The starting design is an 81-residue minibinder that rests two helices against a DUF4259 domain-containing protein from Actinomycetes. All structures and binding effects described here are evaluated by computer, with none measured in the laboratory.

Target sequence: MGAWGVGPFENDGAMDFVADLRAGDFNLDGLAWAFEDEEYLEVDGGQMALALAEVAVAIRRNAPSPVSDLDLSAVAVHFTPENVAFIHAQVKRTLSDAEHSELYELWEETPDFEAWLTVSRRILQQLSPS

Starting binder: SEAEDKRLKTIEREESARRIENAKSRIFGEAYRRNAGASGPELKAALDAAKAEWVAVYREVNAEHKKFRKMLKERKKAREQ

The predicted pose of the binder on its target:
């Protein structure tokens, strides 16, 4: 998977997700393919989980969009409490260990692992249930 | 060896990702081309169908990917015994 930084939107997977949001093609149920394996979260699922989480955090905090040209008020309807809880669960899976998260394993093999983990854990904390 | 398995893992992940992305470009590219000038509802229907076709490819490629990853985990376990 193509990545050029440790942030949730600095990779090819996240950019495809953003394009879907902008096009009005977003539906969390339509992303079930990325999360359907309960034992092993593949790289696409991990990247999508982190990108979705950062959008959810921005909506929760009434903050600017983490990416340009994305109208958070237009997409906020999709970030129900139920969907946010689902996203939170997938981020926990992403950051659990290399055995259950492909994204974790791939980053663990790079010199940027600690930076990625720090950024990603901050996102998880910011999305924690209130 | 551990080093050879790491190299094979990288090659296989890159190849699997390439197959998925190439399929996405092809399937959605054709959907847009075949529906040039289509109404909003017509284009949406075509893109929904393209999405379903791409998801099928994604599942197929990742089923192969999972089998490959399982094999490497078994090889690593055997080396550590």
């Amino acid at each position: 998977m193509g990545a050029w930084g440790v942030g949730p939107f600095e990779n090819d997977g996240a950019m495809d997700f953003v394009a879907d949001l902008r096009a009005g093609d977003f539906n969390l149920d339509g992303l079930a393919w990325a999360f359907e394996d309960e034992e092993y979260l593949e790289v696409d699922g991990g990247q999508m989980a982190l990108a979705l989480a950062e959008v959810a955090v921005a909506i929760r905090r009434n903050a600017p969009s983490p990416v340009s040209d994305l109208d958070l008020s237009a997409v906020a309807v999709h970030f129900t409490p139920e969907n946010v809880a689902f996203i939170h669960a997938q981020v926990k899976r992403t950051l659990s260990d290399a055995e259950h998260s492909e994204l974790y394993e791939l980053w663990e093999e790079t010199p940027d692992f600690e930076a990625w983990l720090t950024v990603s854990r901050r996102i998880l904390q910011q999305l924690s249930p209130s | 060896s551990e080093a050879e398995d790491k190299r094979l893992k990288t090659i296989e992940r890159e190849e699997s990702a390439r197959r998925i992305e190439n399929a996405k470009s092809r399937i959605f590219g054709e959907a847009y081309r075949r529906n040039a000038g289509a109404s909003g509802p017509e284009l949406k229907a075509a893109l929904d169908a393209a999405k379903a076709e791409w998801v099928a490819v994604y599942r197929e490629v990742n089923a192969e990917h999972k089998k490959f990853r399982k094999m490497l985990k078994e090889r690593k376990k055997a080396r550590e015994q």

The target presents a largely acidic face. From the binder's first helix, Lys9 pairs with target Glu105 and Glu109, Arg13 with Glu102, and Lys24 with Asp16. On the second helix, Trp54, Val55 and Tyr58 gather around the target's Trp33, while Lys51 hydrogen-bonds to the backbone of its Gly30. Farther along, the binder's Arg59, Asn62, His65, Lys66 and Arg69 meet target Glu36, the loop carrying Asp37, Tyr40 and Glu42, and the helix carrying Glu102 and Glu105.

Each mutant changes a binder residue and is compared with the parent sequence, meaning the best design so far. A mutation is carried forward only if it improves on that parent.

Here Lys66→His is examined. Predicted binding to the target is essentially unaffected by it. Lys66, on the second helix, forms salt bridges with the target's Asp37 and Glu42, whereas histidine lies against its Tyr40. The ring contact may make up for the lost charge pairing. With no clear gain, the parent sequence keeps lysine.

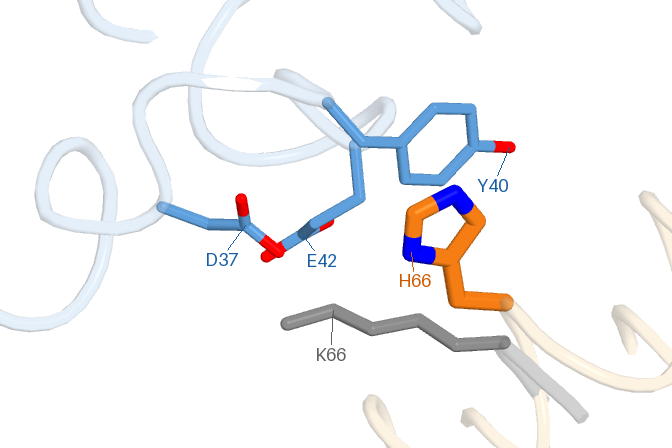
Lys66→His beside target Asp37, Tyr40 and Glu42, with the old side chain in gray, the new one in orange and target residues in blue. The close-ups each come from a single predicted structure, whose polar contacts are dashed; only those that persist from model to model count as bonds in the text.

Once Arg13→Met is adopted, the binder is predicted to hold the target far more loosely. Arginine reaches from the first helix to lie against target Val43 and pair with Glu102. Methionine could supply a similar nonpolar stem but has no charge, and the mutant has no reliable modelled placement. The salt bridge probably matters, and Arg13 stays.

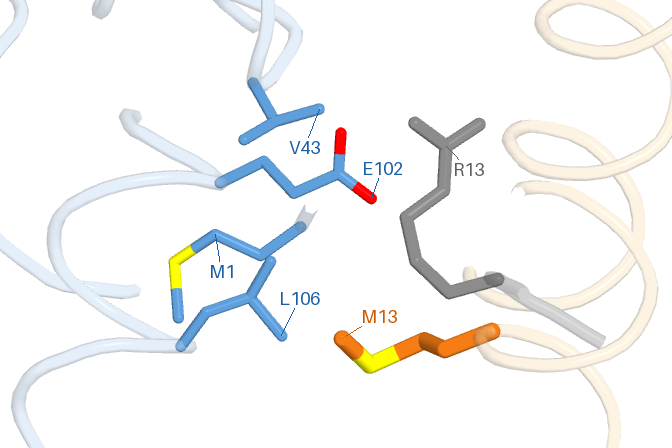
Arg13→Met with target Met1, Val43, Glu102 and Leu106.

For the Arg69→Phe mutant, the computed strength of binding shrinks sharply. On the second helix, Arg69 hydrogen-bonds to the target's Tyr40 and forms a salt bridge with its Glu105. A phenyl ring can do neither, which may be why the binder's position becomes uncertain. The mutation is dropped.

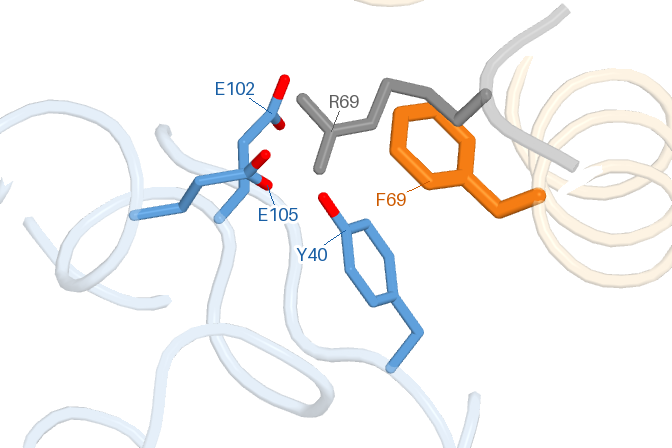
Arg69→Phe with target Tyr40, Glu102 and Glu105.

All told, the Trp54→Ser mutant is expected to bind the target much more weakly. The broad indole of Trp54 rests against the target's Trp33, and the small, polar serine offers little surface in its place. No convincing complex emerges, suggesting that this aromatic contact helps anchor the second helix. Tryptophan is retained.

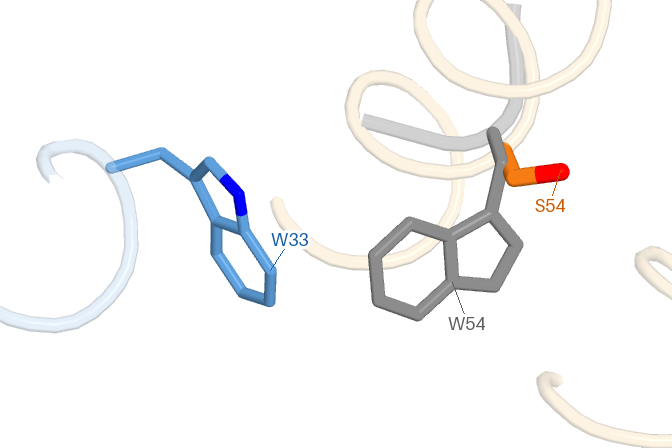
Trp54→Ser next to target Trp33.

With Lys66→Met, predicted binding is greatly diminished. The salt bridges to target Asp37 and Glu42 are no longer possible, and the mutant cannot be placed with confidence. Lost charge is unlikely to be the whole explanation, since histidine is tolerated here. Methionine may offer neither a polar group for the acidic loop nor a ring for Tyr40. Lys66 remains.

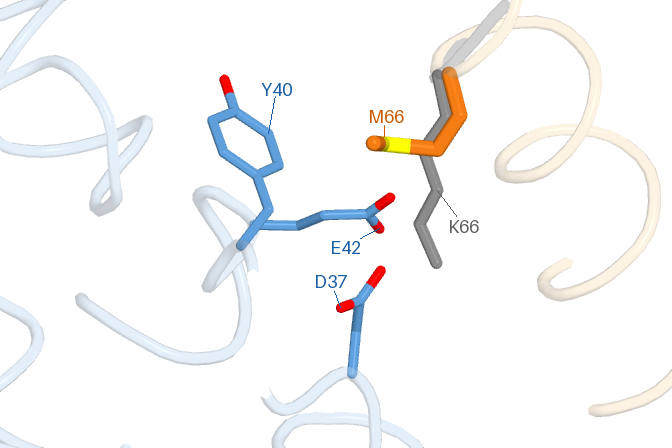
Lys66→Met, laid onto the parent's pose, with target Asp37, Tyr40 and Glu42.

After Val55→Ile, the modelled binder holds the target about as before. Valine and isoleucine both sit against the target's Trp33, and both are branched and nonpolar. The extra carbon seems to fit without adding anything useful, so the parent sequence is unchanged.

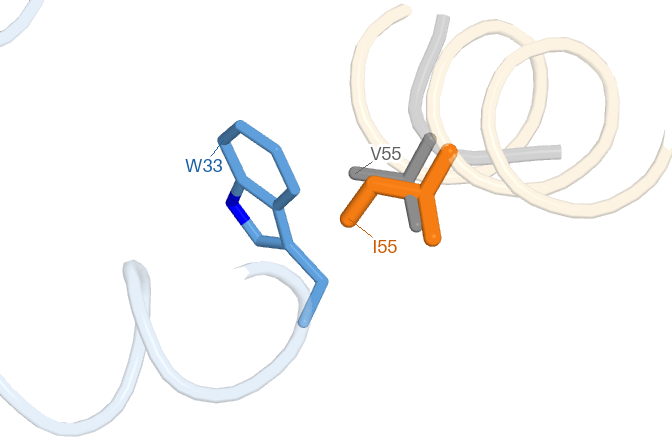
Val55→Ile next to target Trp33.

For Val55→Thr, the predicted strength of binding falls. Threonine has nearly the shape of valine and still touches target Trp33, but it replaces a methyl group with a hydroxyl. Given that isoleucine is accepted, the likely cost is polarity in a hydrophobic contact. Valine is kept.

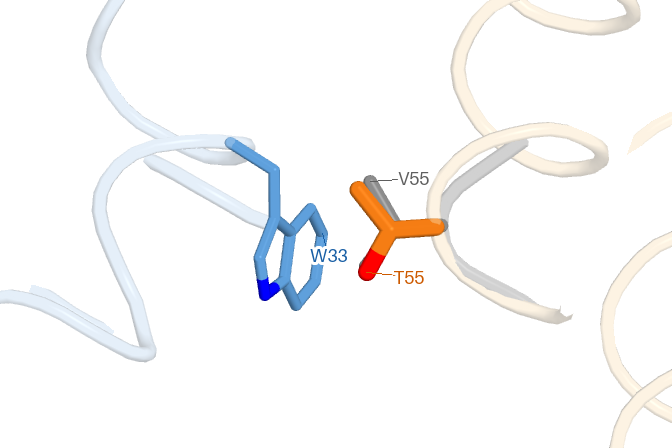
Val55→Thr next to target Trp33.

Overall, the Asn62→Tyr mutant is computed to bind more weakly. Asn62, on the second helix, lies against the target's Glu42 and hydrogen-bonds to it. With tyrosine, the model gives no dependable arrangement of the complex. A long aromatic side chain may be a poor substitute for a compact amide so close to the loop, and it is not adopted.

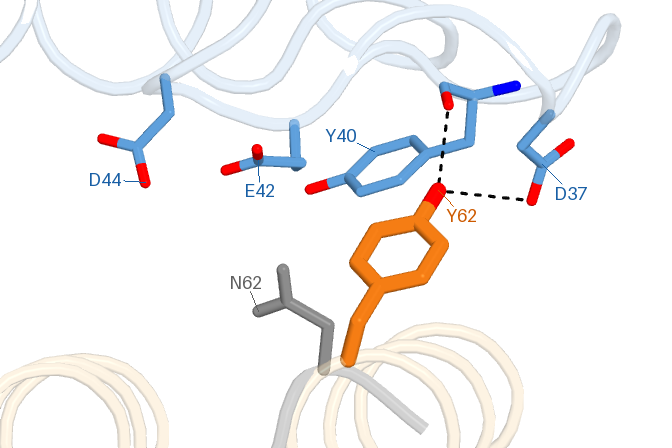
Asn62→Tyr with target Asp37, Tyr40, Glu42 and Asp44.

When Glu21→Arg is examined, predicted binding is largely unaffected. Glu21, on the first helix, sits near the like charge of target Asp16. Arginine removes that pairing but finds no lasting partner on the target. The repulsion apparently costs little, and the parent sequence keeps glutamate.

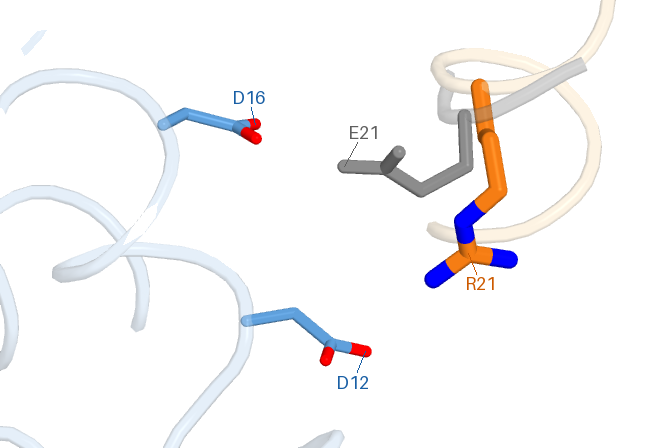
Glu21→Arg with target Asp12 and Asp16.

Once Tyr58→Gln is in place, the binder is expected to grip the target much more loosely. Tyr58 lies against the target's Trp33 and Asp44 and hydrogen-bonds to its Glu42 and Asp44, linking the aromatic patch to the acidic one. Glutamine can form hydrogen bonds but probably lacks the reach and ring surface for this role. The mutant has no well-defined binding position and is set aside.

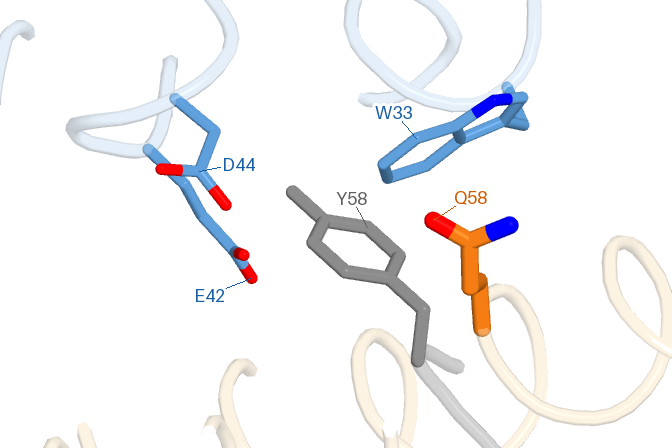
Tyr58→Gln with target Trp33, Glu42 and Asp44.

For the Arg59→Asn mutant, computed binding strength declines. Arg59 forms a salt bridge from the second helix to target Glu36, which the short, neutral asparagine only grazes. The binder's Lys66 also loses its salt bridge to target Glu42, so the effect may spread along the helix. Arginine stays.

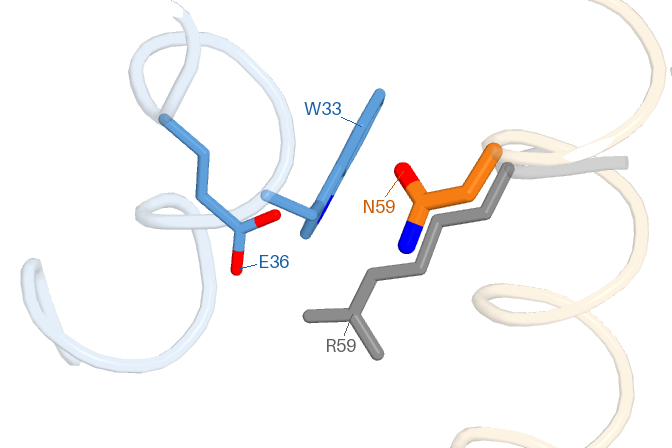
Arg59→Asn with target Trp33 and Glu36.

All told, Arg13→Val gives far weaker predicted binding. Valine cannot reproduce the salt bridge to target Glu102 and has little reach toward Val43, and the modelled placement is again unreliable. Long and short hydrophobic replacements both fare badly, pointing to a need for arginine's charged end. The parent sequence stands.

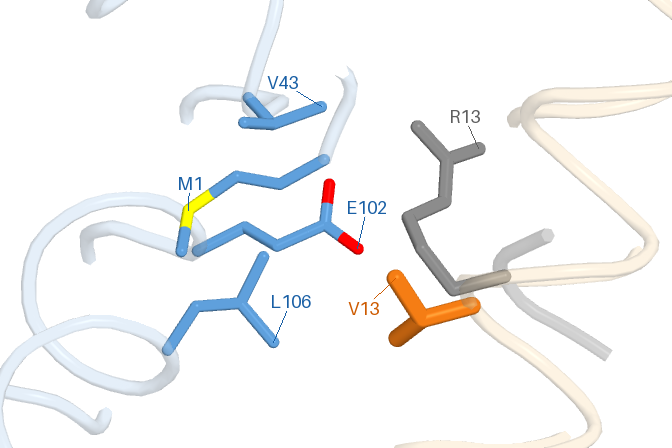
Arg13→Val with target Met1, Val43, Glu102 and Leu106.

Here the mutation is Val55→Tyr, and modelled binding is severely diminished by it. The close contact between valine and target Trp33 gives way to a complex of uncertain geometry. Tyrosine is both bulky and polar at its tip. Alongside isoleucine and threonine, it suggests that this position suits a modest, wholly nonpolar side chain, and valine remains.

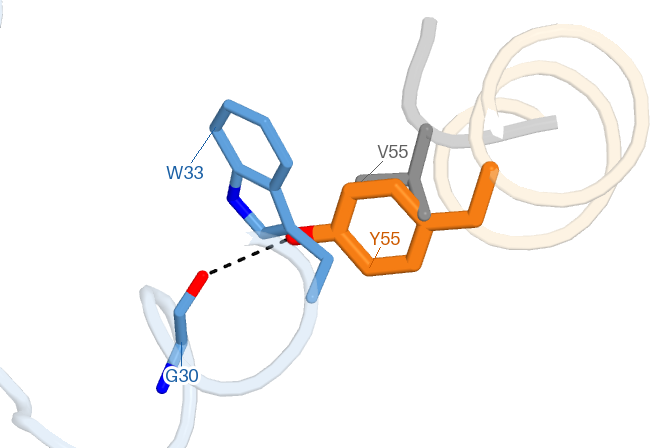
Val55→Tyr with target Gly30 and Trp33.

Once Ala17→Lys is adopted, the binder is predicted to bind the target more tightly. On the first helix, alanine just brushes the target's Met1, while lysine lightly touches its Val43. Elsewhere, binder Arg69 settles against target Tyr40 and binder Lys73 pairs with target Glu99, although His65 loses its close contact with target Glu102.

Lys17 makes no salt bridge itself, so the gain may come from its longer nonpolar stem or a small shift of the binder. This mutant becomes the parent sequence.

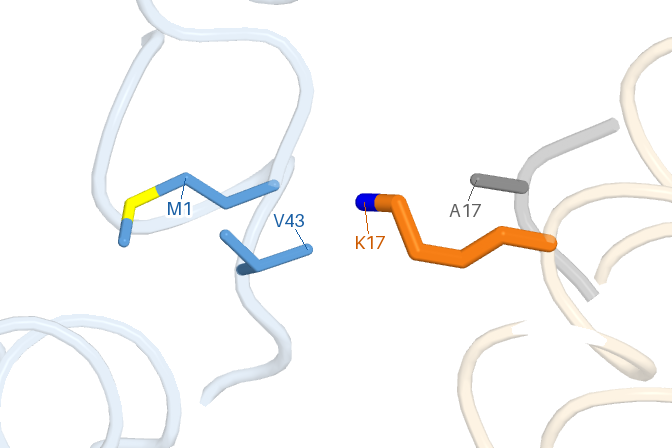
Ala17→Lys with target Met1 and Val43.

For Tyr58→His, the expected strength of binding drops steeply. Histidine still rests on target Trp33 but loses tyrosine's contact and hydrogen bond with Asp44. The binder's His65 gains contact with target Glu42, yet Lys51 lets go of the Gly30 backbone, and Lys66 of Tyr40 and Glu42. As with glutamine, the result suggests that tyrosine's full length and hydroxyl help seat the second helix. Tyr58 is retained.

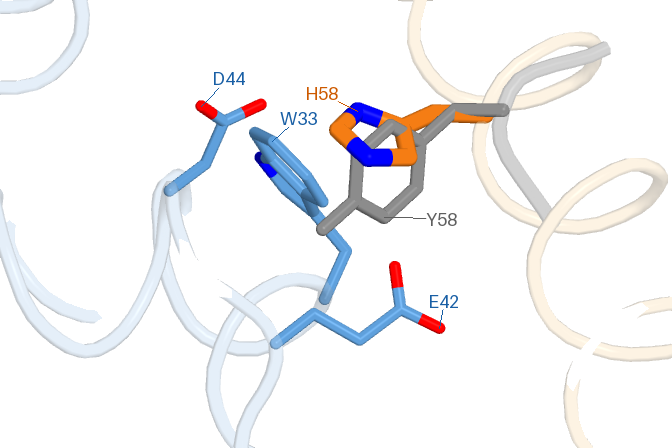
Tyr58→His with target Trp33, Glu42 and Asp44.

On balance, the Glu15→Gln mutant binds more weakly in the prediction. Neither side chain at this first-helix position has a persistent contact with the target. The hydrogen bond from binder Tyr58 to target Asp44 disappears, but the contacts do not explain how the mutation causes this. Glutamate is kept.

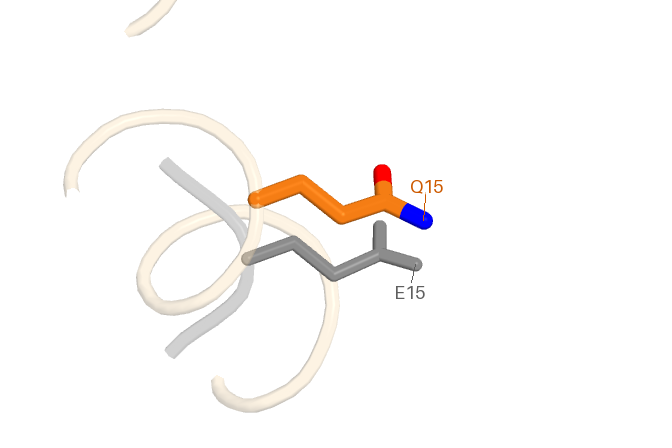
Glu15→Gln, with no target residue close enough to be drawn.

Here Lys17→Phe is examined. Predicted binding to the target is greatly enhanced by it. Where lysine only skims the target's Val43, phenylalanine sits firmly against it. Binder Tyr58 also trades its hydrogen bond with target Asp44 for one with Glu42.

The progression from alanine through lysine to phenylalanine suggests that position 17 benefits from covering a hydrophobic spot, with no need for positive charge. Phe17 is carried into the parent sequence.

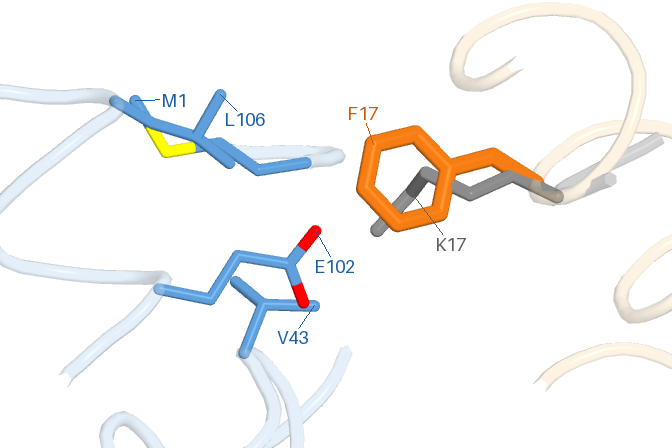
Lys17→Phe with target Met1, Val43, Glu102 and Leu106.

With His65→Arg in place, the binder is computed to bind much as before. In this parent, His65 on the second helix has only glancing contact with target Tyr40 and Glu102. Arginine forms a salt bridge with Glu102, and binder Arg13 gains contacts with target Glu102, Glu105 and Leu106. However, Tyr58 loses its hydrogen bond to target Glu42, and Lys66 parts from Asp37 and Tyr40. The gains and losses appear to cancel, so histidine stays.

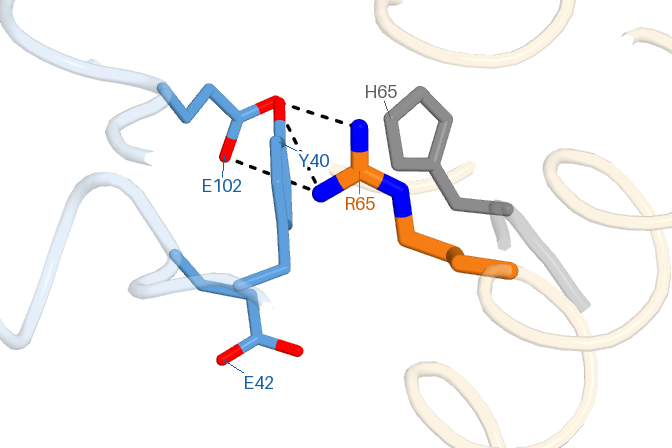
His65→Arg with target Tyr40, Glu42 and Glu102.

For the Asn62→Met mutant, predicted binding strength shrinks drastically. Asparagine nestles against target Glu42 in this parent, whereas methionine leaves the binder without a credible placement. Together with the tyrosine mutant, this suggests a preference for a short polar side chain, though size alone cannot explain the severity of the loss. Asn62 remains.

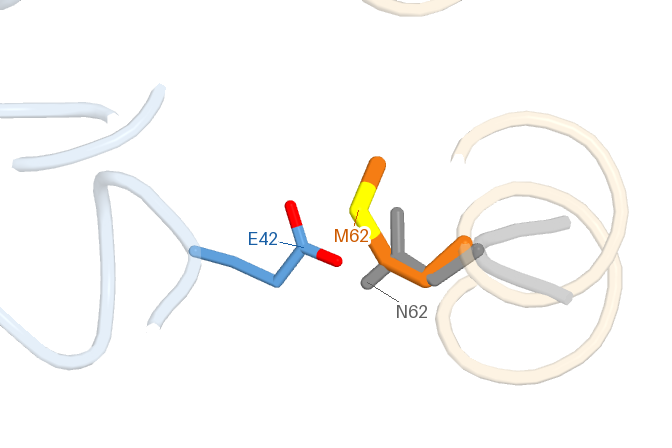
Asn62→Met next to target Glu42.

The best design overall is the Phe17 mutant, which differs from the start only by Ala17→Phe. It is predicted to bind far more strongly than the starting design, and its interface is modelled with confidence.

Final binder: SEAEDKRLKTIEREESFRRIENAKSRIFGEAYRRNAGASGPELKAALDAAKAEWVAVYREVNAEHKKFRKMLKERKKAREQ

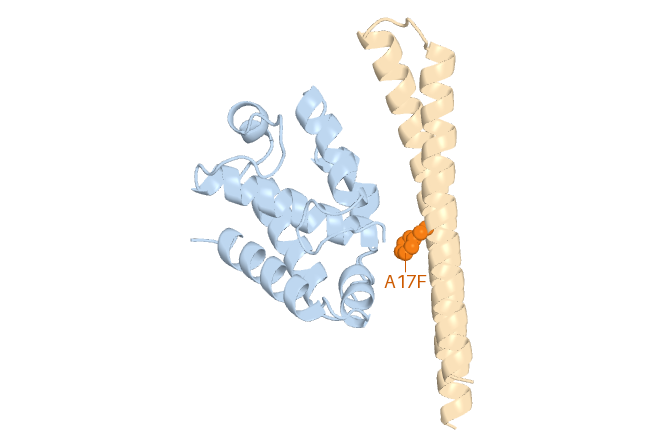
The whole final complex, with the target in pale blue, the binder in pale orange and the side chain that differs from the start as orange spheres.

The predictions favor a binder that covers the target's exposed hydrophobic residues and meets the surrounding acids with long, basic side chains. Target Val43 is best served, among the residues tried, by phenylalanine at binder position 17. Target Trp33 calls for tryptophan at 54, valine or isoleucine at 55, and tyrosine at 58, whose hydroxyl also reaches Glu42 or Asp44.

Around these contacts, the predictions favor arginine at binder positions 13, 59 and 69, facing target Glu102, Glu36 and Glu105 respectively. Beside the target's acidic loop, they favor a compact asparagine at 62 and either lysine or histidine at 66. Binder Lys9, Lys24 and Lys51 also make polar contacts in the final model, but their importance is untested.

The changes to avoid, by these predictions, are neutral replacements for those arginines, smaller residues at 54 or 58, polar or bulky ones at 55, longer and more hydrophobic ones at 62, and methionine at 66. Even Glu15, away from the interface, is better kept than changed to glutamine. Positive charge is not automatically useful on this acidic target, since arginine at 21 or 65 leaves computed binding about the same, and the largest predicted gain comes from placing a hydrophobic ring against Val43.